Engineer: The target is a DUF2187 domain-containing protein from Bacillales, with this sequence: MKNLFKMNSSVTIDEFVVIRITGPYTLLKLGPDYAAVRSGDHVIEATGEDLIVETLSEELAVFSFEAISTVSMKEVKDGQGAYDS

The starting antibody Fv, with its heavy (HC) and light (LC) chains each numbered sequentially, is: VH: EVQLVESGGGLVQPGGSLRLSCVASGLTFNYLLMSWVRQAPGKGLEWVSAIRRKSGYAYYSDSVKGRFTISRDSSMNTLYLQMDSLRVEDTAVYFCARSERKPGKVTFPESMSFHYWGQGTLVTVSS VL: QSVVTQPPSVSAAPGQKVTISCSGGSFNIGDGYVSWYQQLPGTAPKLLIYDDDERPSGIPDRFSGSKSGTSATLDITGLQTGDEADYYCGTWDSNLTVYVFGGGTKLTVL

Computed backbone of the complex, before any changes:
Amino acid sequence: MKNLFKMNSSVTIDEFVVIRITGPYTLLKLGPDYAAVRSGDHVIEATGEDLIVETLSEELAVFSFEAISTVSMKEVKDGQGAYDS
Amino acid sequence: EVQLVESGGGLVQPGGSLRLSCVASGLTFNYLLMSWVRQAPGKGLEWVSAIRRKSGYAYYSDSVKGRFTISRDSSMNTLYLQMDSLRVEDTAVYFCARSERKPGKVTFPESMSFHYWGQGTLVTVSS
Amino acid sequence: QSVVTQPPSVSAAPGQKVTISCSGGSFNIGDGYVSWYQQLPGTAPKLLIYDDDERPSGIPDRFSGSKSGTSATLDITGLQTGDEADYYCGTWDSNLTVYVFGGGTKLTVL
Repeated sequence: MKNLFKMNSSVTIDEFVVIRITGPYTLLKLGPDYAAVRSGDHVIEATGEDLIVETLSEELAVFSFEAISTVSMKEVKDGQGAYDS
Repeated sequence: EVQLVESGGGLVQPGGSLRLSCVASGLTFNYLLMSWVRQAPGKGLEWVSAIRRKSGYAYYSDSVKGRFTISRDSSMNTLYLQMDSLRVEDTAVYFCARSERKPGKVTFPESMSFHYWGQGTLVTVSS
Repeated sequence: QSVVTQPPSVSAAPGQKVTISCSGGSFNIGDGYVSWYQQLPGTAPKLLIYDDDERPSGIPDRFSGSKSGTSATLDITGLQTGDEADYYCGTWDSNLTVYVFGGGTKLTVL
């Protein structure tokens, strides 16, 4: 199983206003100023001013804000979490 | 009413530089972004660049990427286009345009449209 | 090189209807929204339609837009001589990550 989770995933914040998620992900929630994504074992949540969803492709999600207020990353427990669906 | 007034156009040699300005009046905060759109004489419209209202995050067409820089004044009422390494094919009327934000909705680039336009300023690149 | 195409010209008599088409692909018209712009001779463009079929304030309802699949249309009814202009569709291309305009359609009112 050593290659079962070959993770090329990353989460980056560019220019203090762009959140880029590479690799496999699941979109959990979107709003005018809010985005939540699951990448591997983590849920990434961002809030800010005036979100634009720049890209939602198979292995790339890009969110830009006028200003980011919060970014959090939390580990997901055994298939149960705030966004379990 | 929103009004946009471009200036800074003129005659410049190939390889030269020029800086365009767009002064906005009647603007409120909460617009989505500002853009430059150009039109070569007798030709159609071509989108050039756009910039976010506050963050300054910028978008460029492939035809100008690396040569043009969009920016804005910290006062938020003036948009600029710095044009370097100008070519004859950059000859056009340059319009300033503004896109409105849709309240309460998730915004995607696919919903971009240009609600307000200036009168344009002519840039001629010629020897 | 526009990835979105329009007929170069259309014409009709005053009072009649014209339809202007805008044809693209799955990465632009197919998965996005279409806007329409009017450019009267010697003037700046003006937004006529956004989000496929919405009119901004001040645009009369004789201008209407629609979209089906990868094609969009602008309909102009009750044609007036003042409608003689160039008309452009515009849309975002999600594959190229740029905004694209159609090549424009010259409307002649005869």

Analyst: All structures and effects on binding discussed here come from computed models of the complex, not from measurements.

Engineer: What does HC T107I do in CDR-H3?

Analyst: It makes a poorer predicted binder. Either residue rests against target I52 and forms a backbone hydrogen bond with target V53. Nearby, HC V106 gains contact with target P32, while HC R101 loses its hydrogen bond to the P32 backbone. These small shifts don't clearly explain the decline.

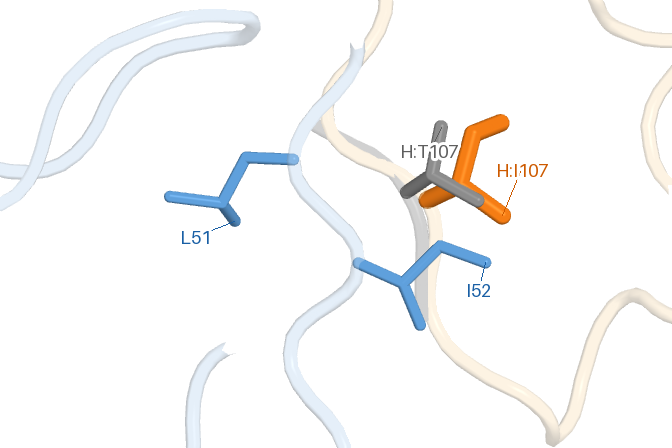
HC T107I beside target L51 and I52, with the old side chain in gray, the new one in orange and target residues in blue. Here and below, any dashes link polar atoms that lie close in one sampled model; only those that persist from model to model count as bonds in the text.

Engineer: And HC P109L, in the same loop?

Analyst: This design is a better predicted binder and becomes the current lead. Leucine keeps proline's packing against target I52 and E54 and adds a backbone hydrogen bond to target V53. Proline has no backbone NH to donate, so replacing it plausibly improves pairing with that strand. Elsewhere, HC R52 gains a bond to the target S64 backbone and HC Y57 reaches target E15 and V17, though HC R101 loses its bond to target P32.

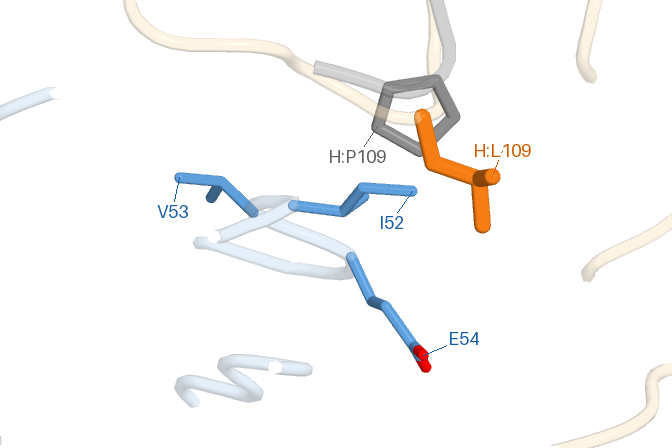
HC P109L with target I52, V53 and E54.

Engineer: What about adding HC E110K next door?

Analyst: The result is a better predicted binder, so the current lead now carries both edits. Neither side chain has a lasting contact with the target. The site is rich in acidic residues, so the charge reversal may help at a distance.

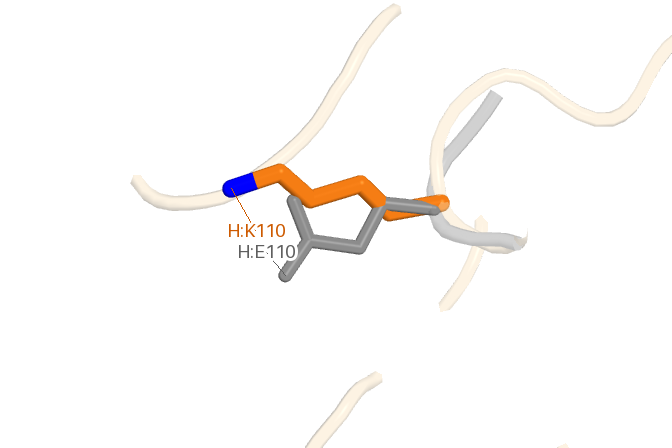
HC E110K, with no target residue near enough to draw.

Engineer: How does HC R53F fare in CDR-H2?

Analyst: It is a far poorer predicted binder. Arginine forms salt bridges with target E49 and D50, and its backbone bonds to target E66. Phenylalanine holds none of these, and seems ill suited to this acidic patch. Packing also disappears between HC S55 and target V17, and between HC R101 and target D50.

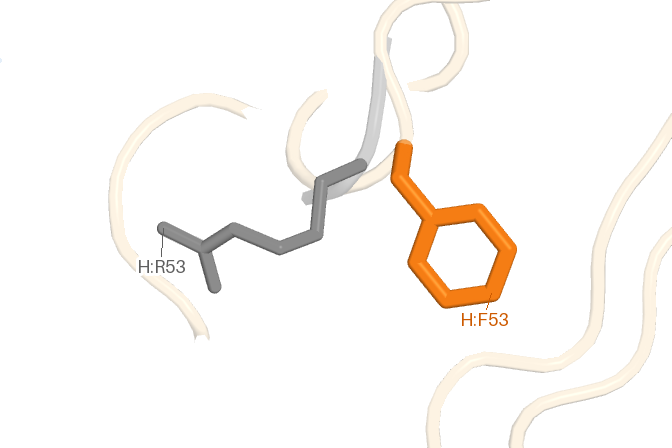
HC R53F, with the old binder overlaid on the new pose and no target residue near enough to draw.

Engineer: What happens with HC F108L in CDR-H3?

Analyst: That gives a poorer predicted binder. Leucine still touches target V53, and HC Y57 gains a hydrogen bond to target R20, so no lost contact accounts for it. The larger ring may simply cover this hydrophobic surface better.

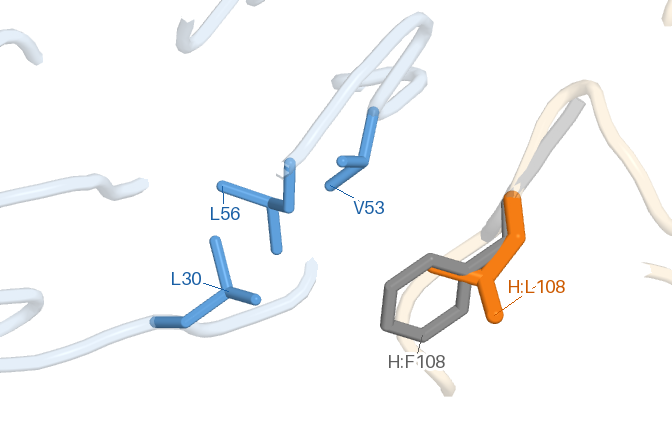
HC F108L with target L30, V53 and L56.

Engineer: And HC R52T in CDR-H2?

Analyst: A far poorer predicted binder results. Arginine lies against target I52 and E66, forms a salt bridge with E66, and hydrogen bonds to target S64 and the D50 backbone. With threonine, the antibody cannot be placed reliably, so its contacts are unknown. Threonine is probably too short to span that network, and it lacks the charge.

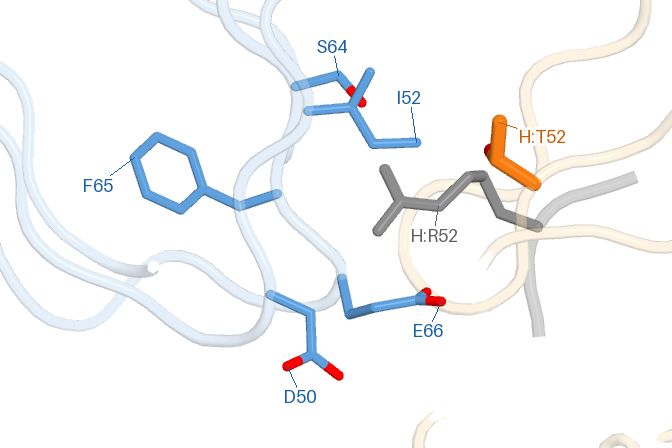
HC R52T overlaid on the earlier design's pose, with target D50, I52, S64, F65 and E66.

Engineer: What does HC S55E do in that loop?

Analyst: The design is a poorer predicted binder. Serine sits against target V17 and E66, with a backbone hydrogen bond to E66. Glutamate keeps no stable contact, perhaps because E66 repels it. New packing by HC L32, L33 and R52 does not make up the difference.

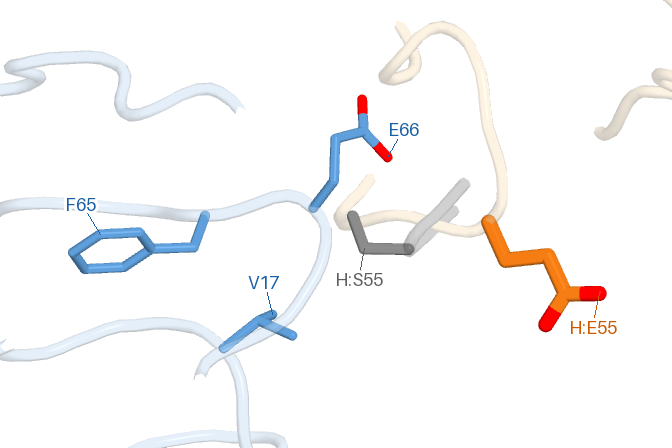
HC S55E with target V17, F65 and E66.

Engineer: How about HC R101L in CDR-H3?

Analyst: It yields a poorer predicted binder. Arginine forms a salt bridge with target D50 and bonds to the backbones of target P32 and L51, whereas leucine only grazes target I52. HC R53 also loses its salt bridges to target E49 and D50, so the cost may be partly indirect.

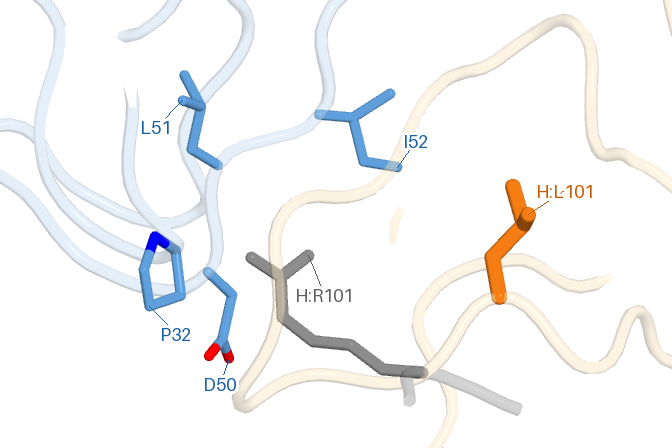
HC R101L with target P32, D50, L51 and I52.

Engineer: What comes of HC L109F?

Analyst: Predicted binding is about the same, and the current lead keeps leucine. Phenylalanine preserves the packing against target I52 and E54 and the backbone bond to V53, while HC Y57 gains a hydrogen bond to target R20. The extra bulk appears to fit without adding much.

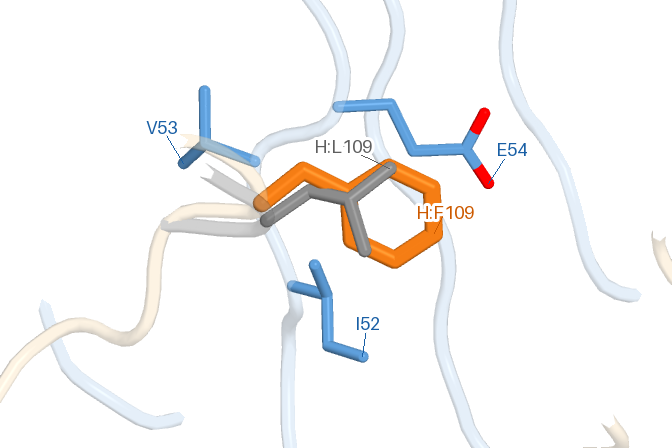
HC L109F with target I52, V53 and E54.

Engineer: And HC R101F?

Analyst: It is a comparable predicted binder, so arginine stays. Phenylalanine gives up arginine's contacts with target P32, D50 and L51, and HC R53 loses its bridge to target E49. However, HC L32 now meets target D50 and HC L33 meets target I52. That packing may compensate, and unlike the leucine design, this one keeps the bridge from HC R53 to target D50.

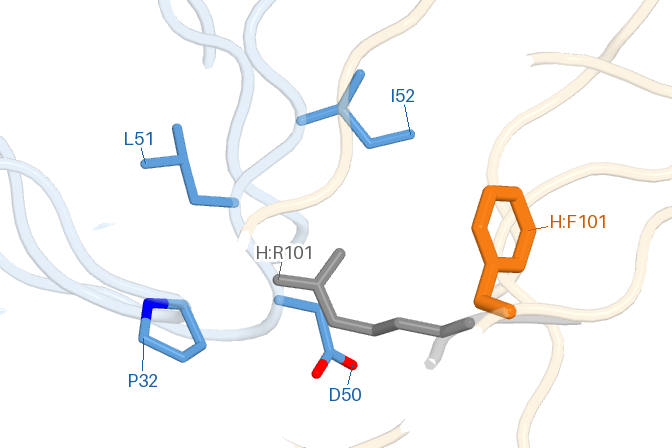
HC R101F with target P32, D50, L51 and I52.

Engineer: What is the effect of HC R52F?

Analyst: It makes a far poorer predicted binder. Arginine's network with target D50, I52, S64 and E66 gives way to a ring resting on target E54, and the antibody shifts. HC R53 and K54 form salt bridges with target E66, but HC R53 loses its bridges to target E49 and D50 and its backbone bond to E66. Bulk alone apparently cannot replace arginine's polar tip.

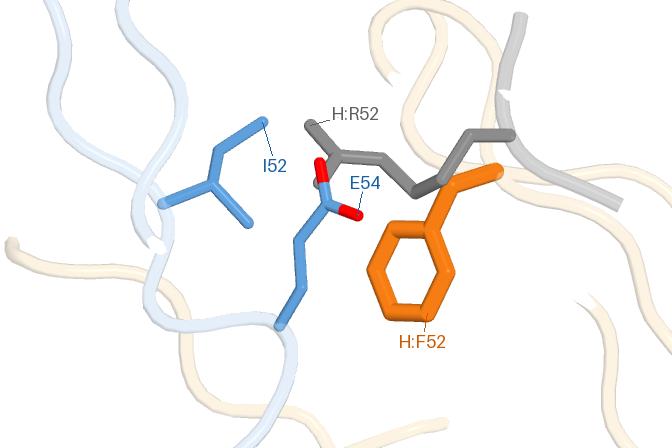
HC R52F with target I52 and E54, the old binder overlaid on the new pose.

Engineer: And HC R52K?

Analyst: Lysine gives a poorer predicted binder. It retains the contact with target I52 and the hydrogen bond to S64, but loses target E66 and the D50 backbone. The drop is smaller than with threonine or phenylalanine, suggesting that a long cation does part of the job, while arginine's branched tip reaches more partners at once.

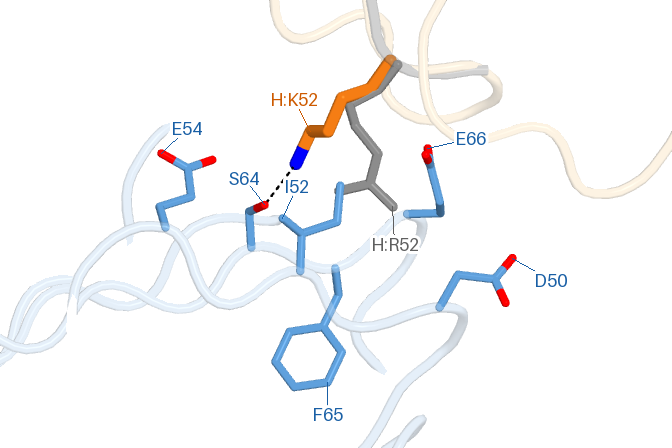
HC R52K with target D50, I52, E54, S64, F65 and E66.

Engineer: What does HC Y59I do in CDR-H2?

Analyst: Predicted binding hardly changes, and the edit is not kept. Tyrosine touches and hydrogen bonds to target E54, while isoleucine makes no persistent contact. That interaction seems to contribute little, possibly because water can satisfy the glutamate instead.

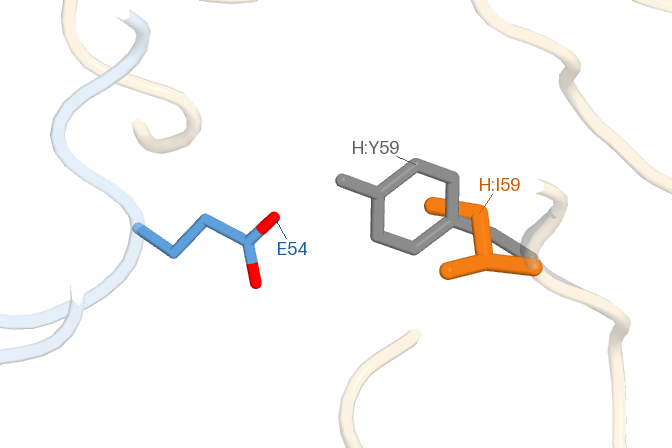
HC Y59I with target E54.

Engineer: How about HC Y57R nearby?

Analyst: This is a better predicted binder and becomes the current lead. Tyrosine lies against target E15 and V18. Arginine keeps the V18 contact and forms salt bridges with target E15 and E54. It also comes close to the positive charge of target R20, but the pairing with the acids presumably outweighs that repulsion.

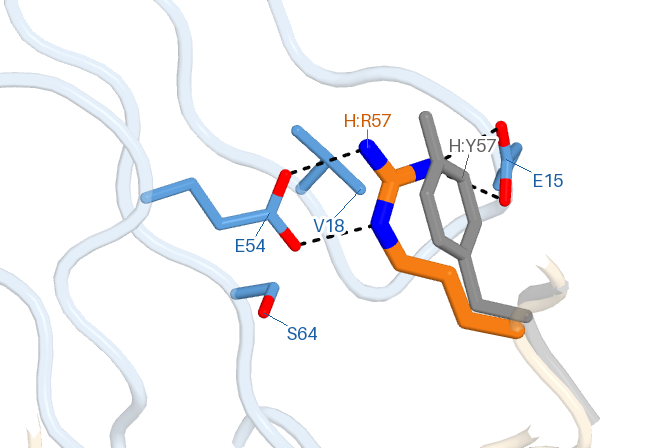
HC Y57R with target E15, V18, E54 and S64.

Engineer: What happens with HC L109I?

Analyst: The design is level with the current lead as a predicted binder, so leucine remains. Isoleucine makes the same contacts with target I52 and E54 and the same backbone bond to V53. The exact shape of the hydrophobic side chain seems to matter little.

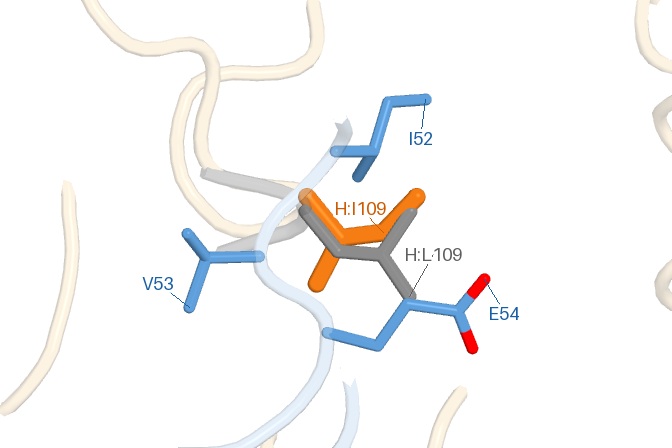
HC L109I with target I52, V53 and E54.

Engineer: And HC S55H?

Analyst: It is a similar predicted binder, and serine stays. Histidine keeps the packing against target V17 and E66 and the backbone bond to E66, but trades serine's side-chain bond to E66 for one to the target E15 backbone. HC R52 adds a bond to the target S64 backbone, and HC K54 packs against target E49. Since a larger residue fits, glutamate's problem here is more likely charge than size.

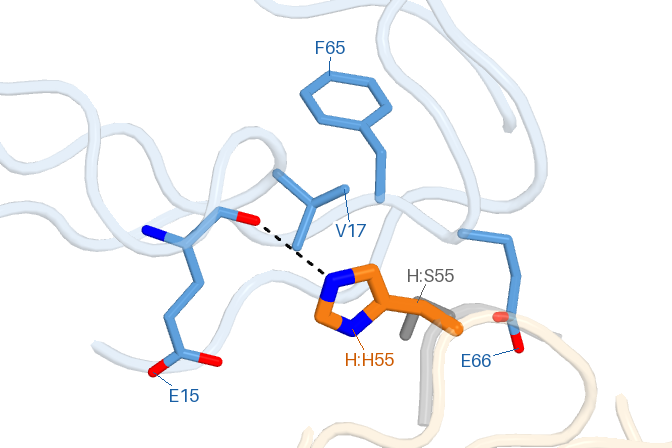
HC S55H with target E15, V17, F65 and E66.

Engineer: What does HC L109D do?

Analyst: It produces a far poorer predicted binder. The backbone bond to target V53 survives, but the packing against target I52 is lost, and a negative charge now sits against target E54. Lost hydrophobic contact and repulsion probably both contribute.

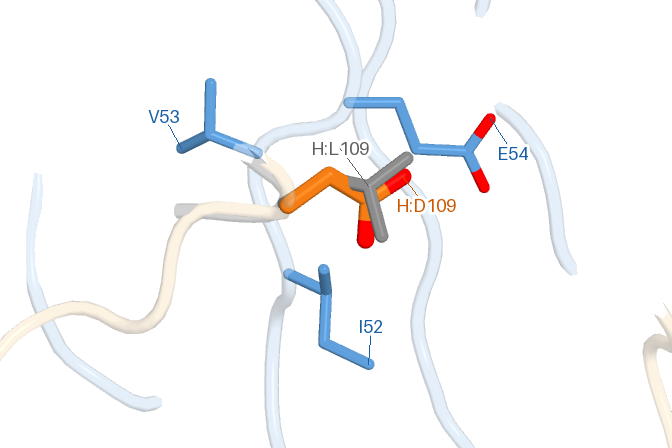
HC L109D with target I52, V53 and E54.

Engineer: How does HC R53K fare?

Analyst: Predicted binding is essentially unchanged, so arginine is retained. Lysine keeps the backbone bond to target E66 but not the salt bridges to E49 and D50. HC R57 gains packing against target E54, and HC R52 loses its bond to target S64. Given the phenylalanine result, the backbone bond or a positive charge in the area may matter more than those particular bridges.

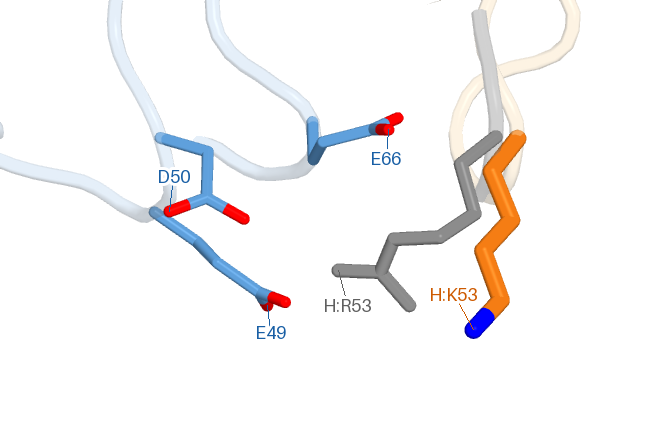
HC R53K with target E49, D50 and E66.

Engineer: Which design is best overall?

Analyst: The one carrying HC P109L, E110K and Y57R, with the LC unchanged. It is a far better predicted binder than the starting design, and its interface is modelled with confidence.

Its sequence is: VH: EVQLVESGGGLVQPGGSLRLSCVASGLTFNYLLMSWVRQAPGKGLEWVSAIRRKSGRAYYSDSVKGRFTISRDSSMNTLYLQMDSLRVEDTAVYFCARSERKPGKVTFLKSMSFHYWGQGTLVTVSS VL: QSVVTQPPSVSAAPGQKVTISCSGGSFNIGDGYVSWYQQLPGTAPKLLIYDDDERPSGIPDRFSGSKSGTSATLDITGLQTGDEADYYCGTWDSNLTVYVFGGGTKLTVL

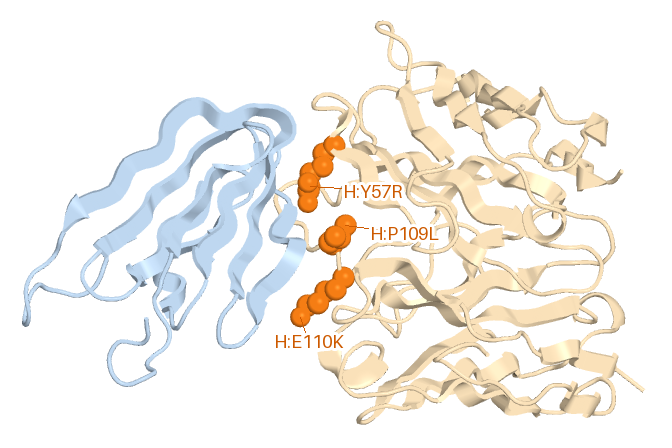
The whole final complex, with the target in pale blue, the binder in pale orange and the side chains changed by HC Y57R, P109L and E110K as orange spheres.

Engineer: What does this target want from a binder?

Analyst: The predictions favor positive charge facing the target's acidic residues, together with backbone pairing and hydrophobic packing along its strand from I52 to E54. HC CDR-H2 and CDR-H3 carry nearly all of the interface.

In CDR-H2, they favor arginine at HC 52, where even lysine falls short, and at HC 57, where it bridges target E15 and E54. HC 53 accepts arginine or lysine, HC 55 accepts serine or histidine, and HC 59 can do without its tyrosine.

In CDR-H3, they favor a hydrophobic residue with a free backbone NH at HC 109, whether leucine, isoleucine or phenylalanine. They also prefer threonine to isoleucine at HC 107, phenylalanine to leucine at HC 108, and lysine to glutamate at HC 110. HC 101 tolerates phenylalanine in place of arginine, but leucine does worse.

The main things to avoid, according to the predictions, are acidic side chains at HC 55 and 109, which face target glutamates, and uncharged replacements at HC 52 and 53.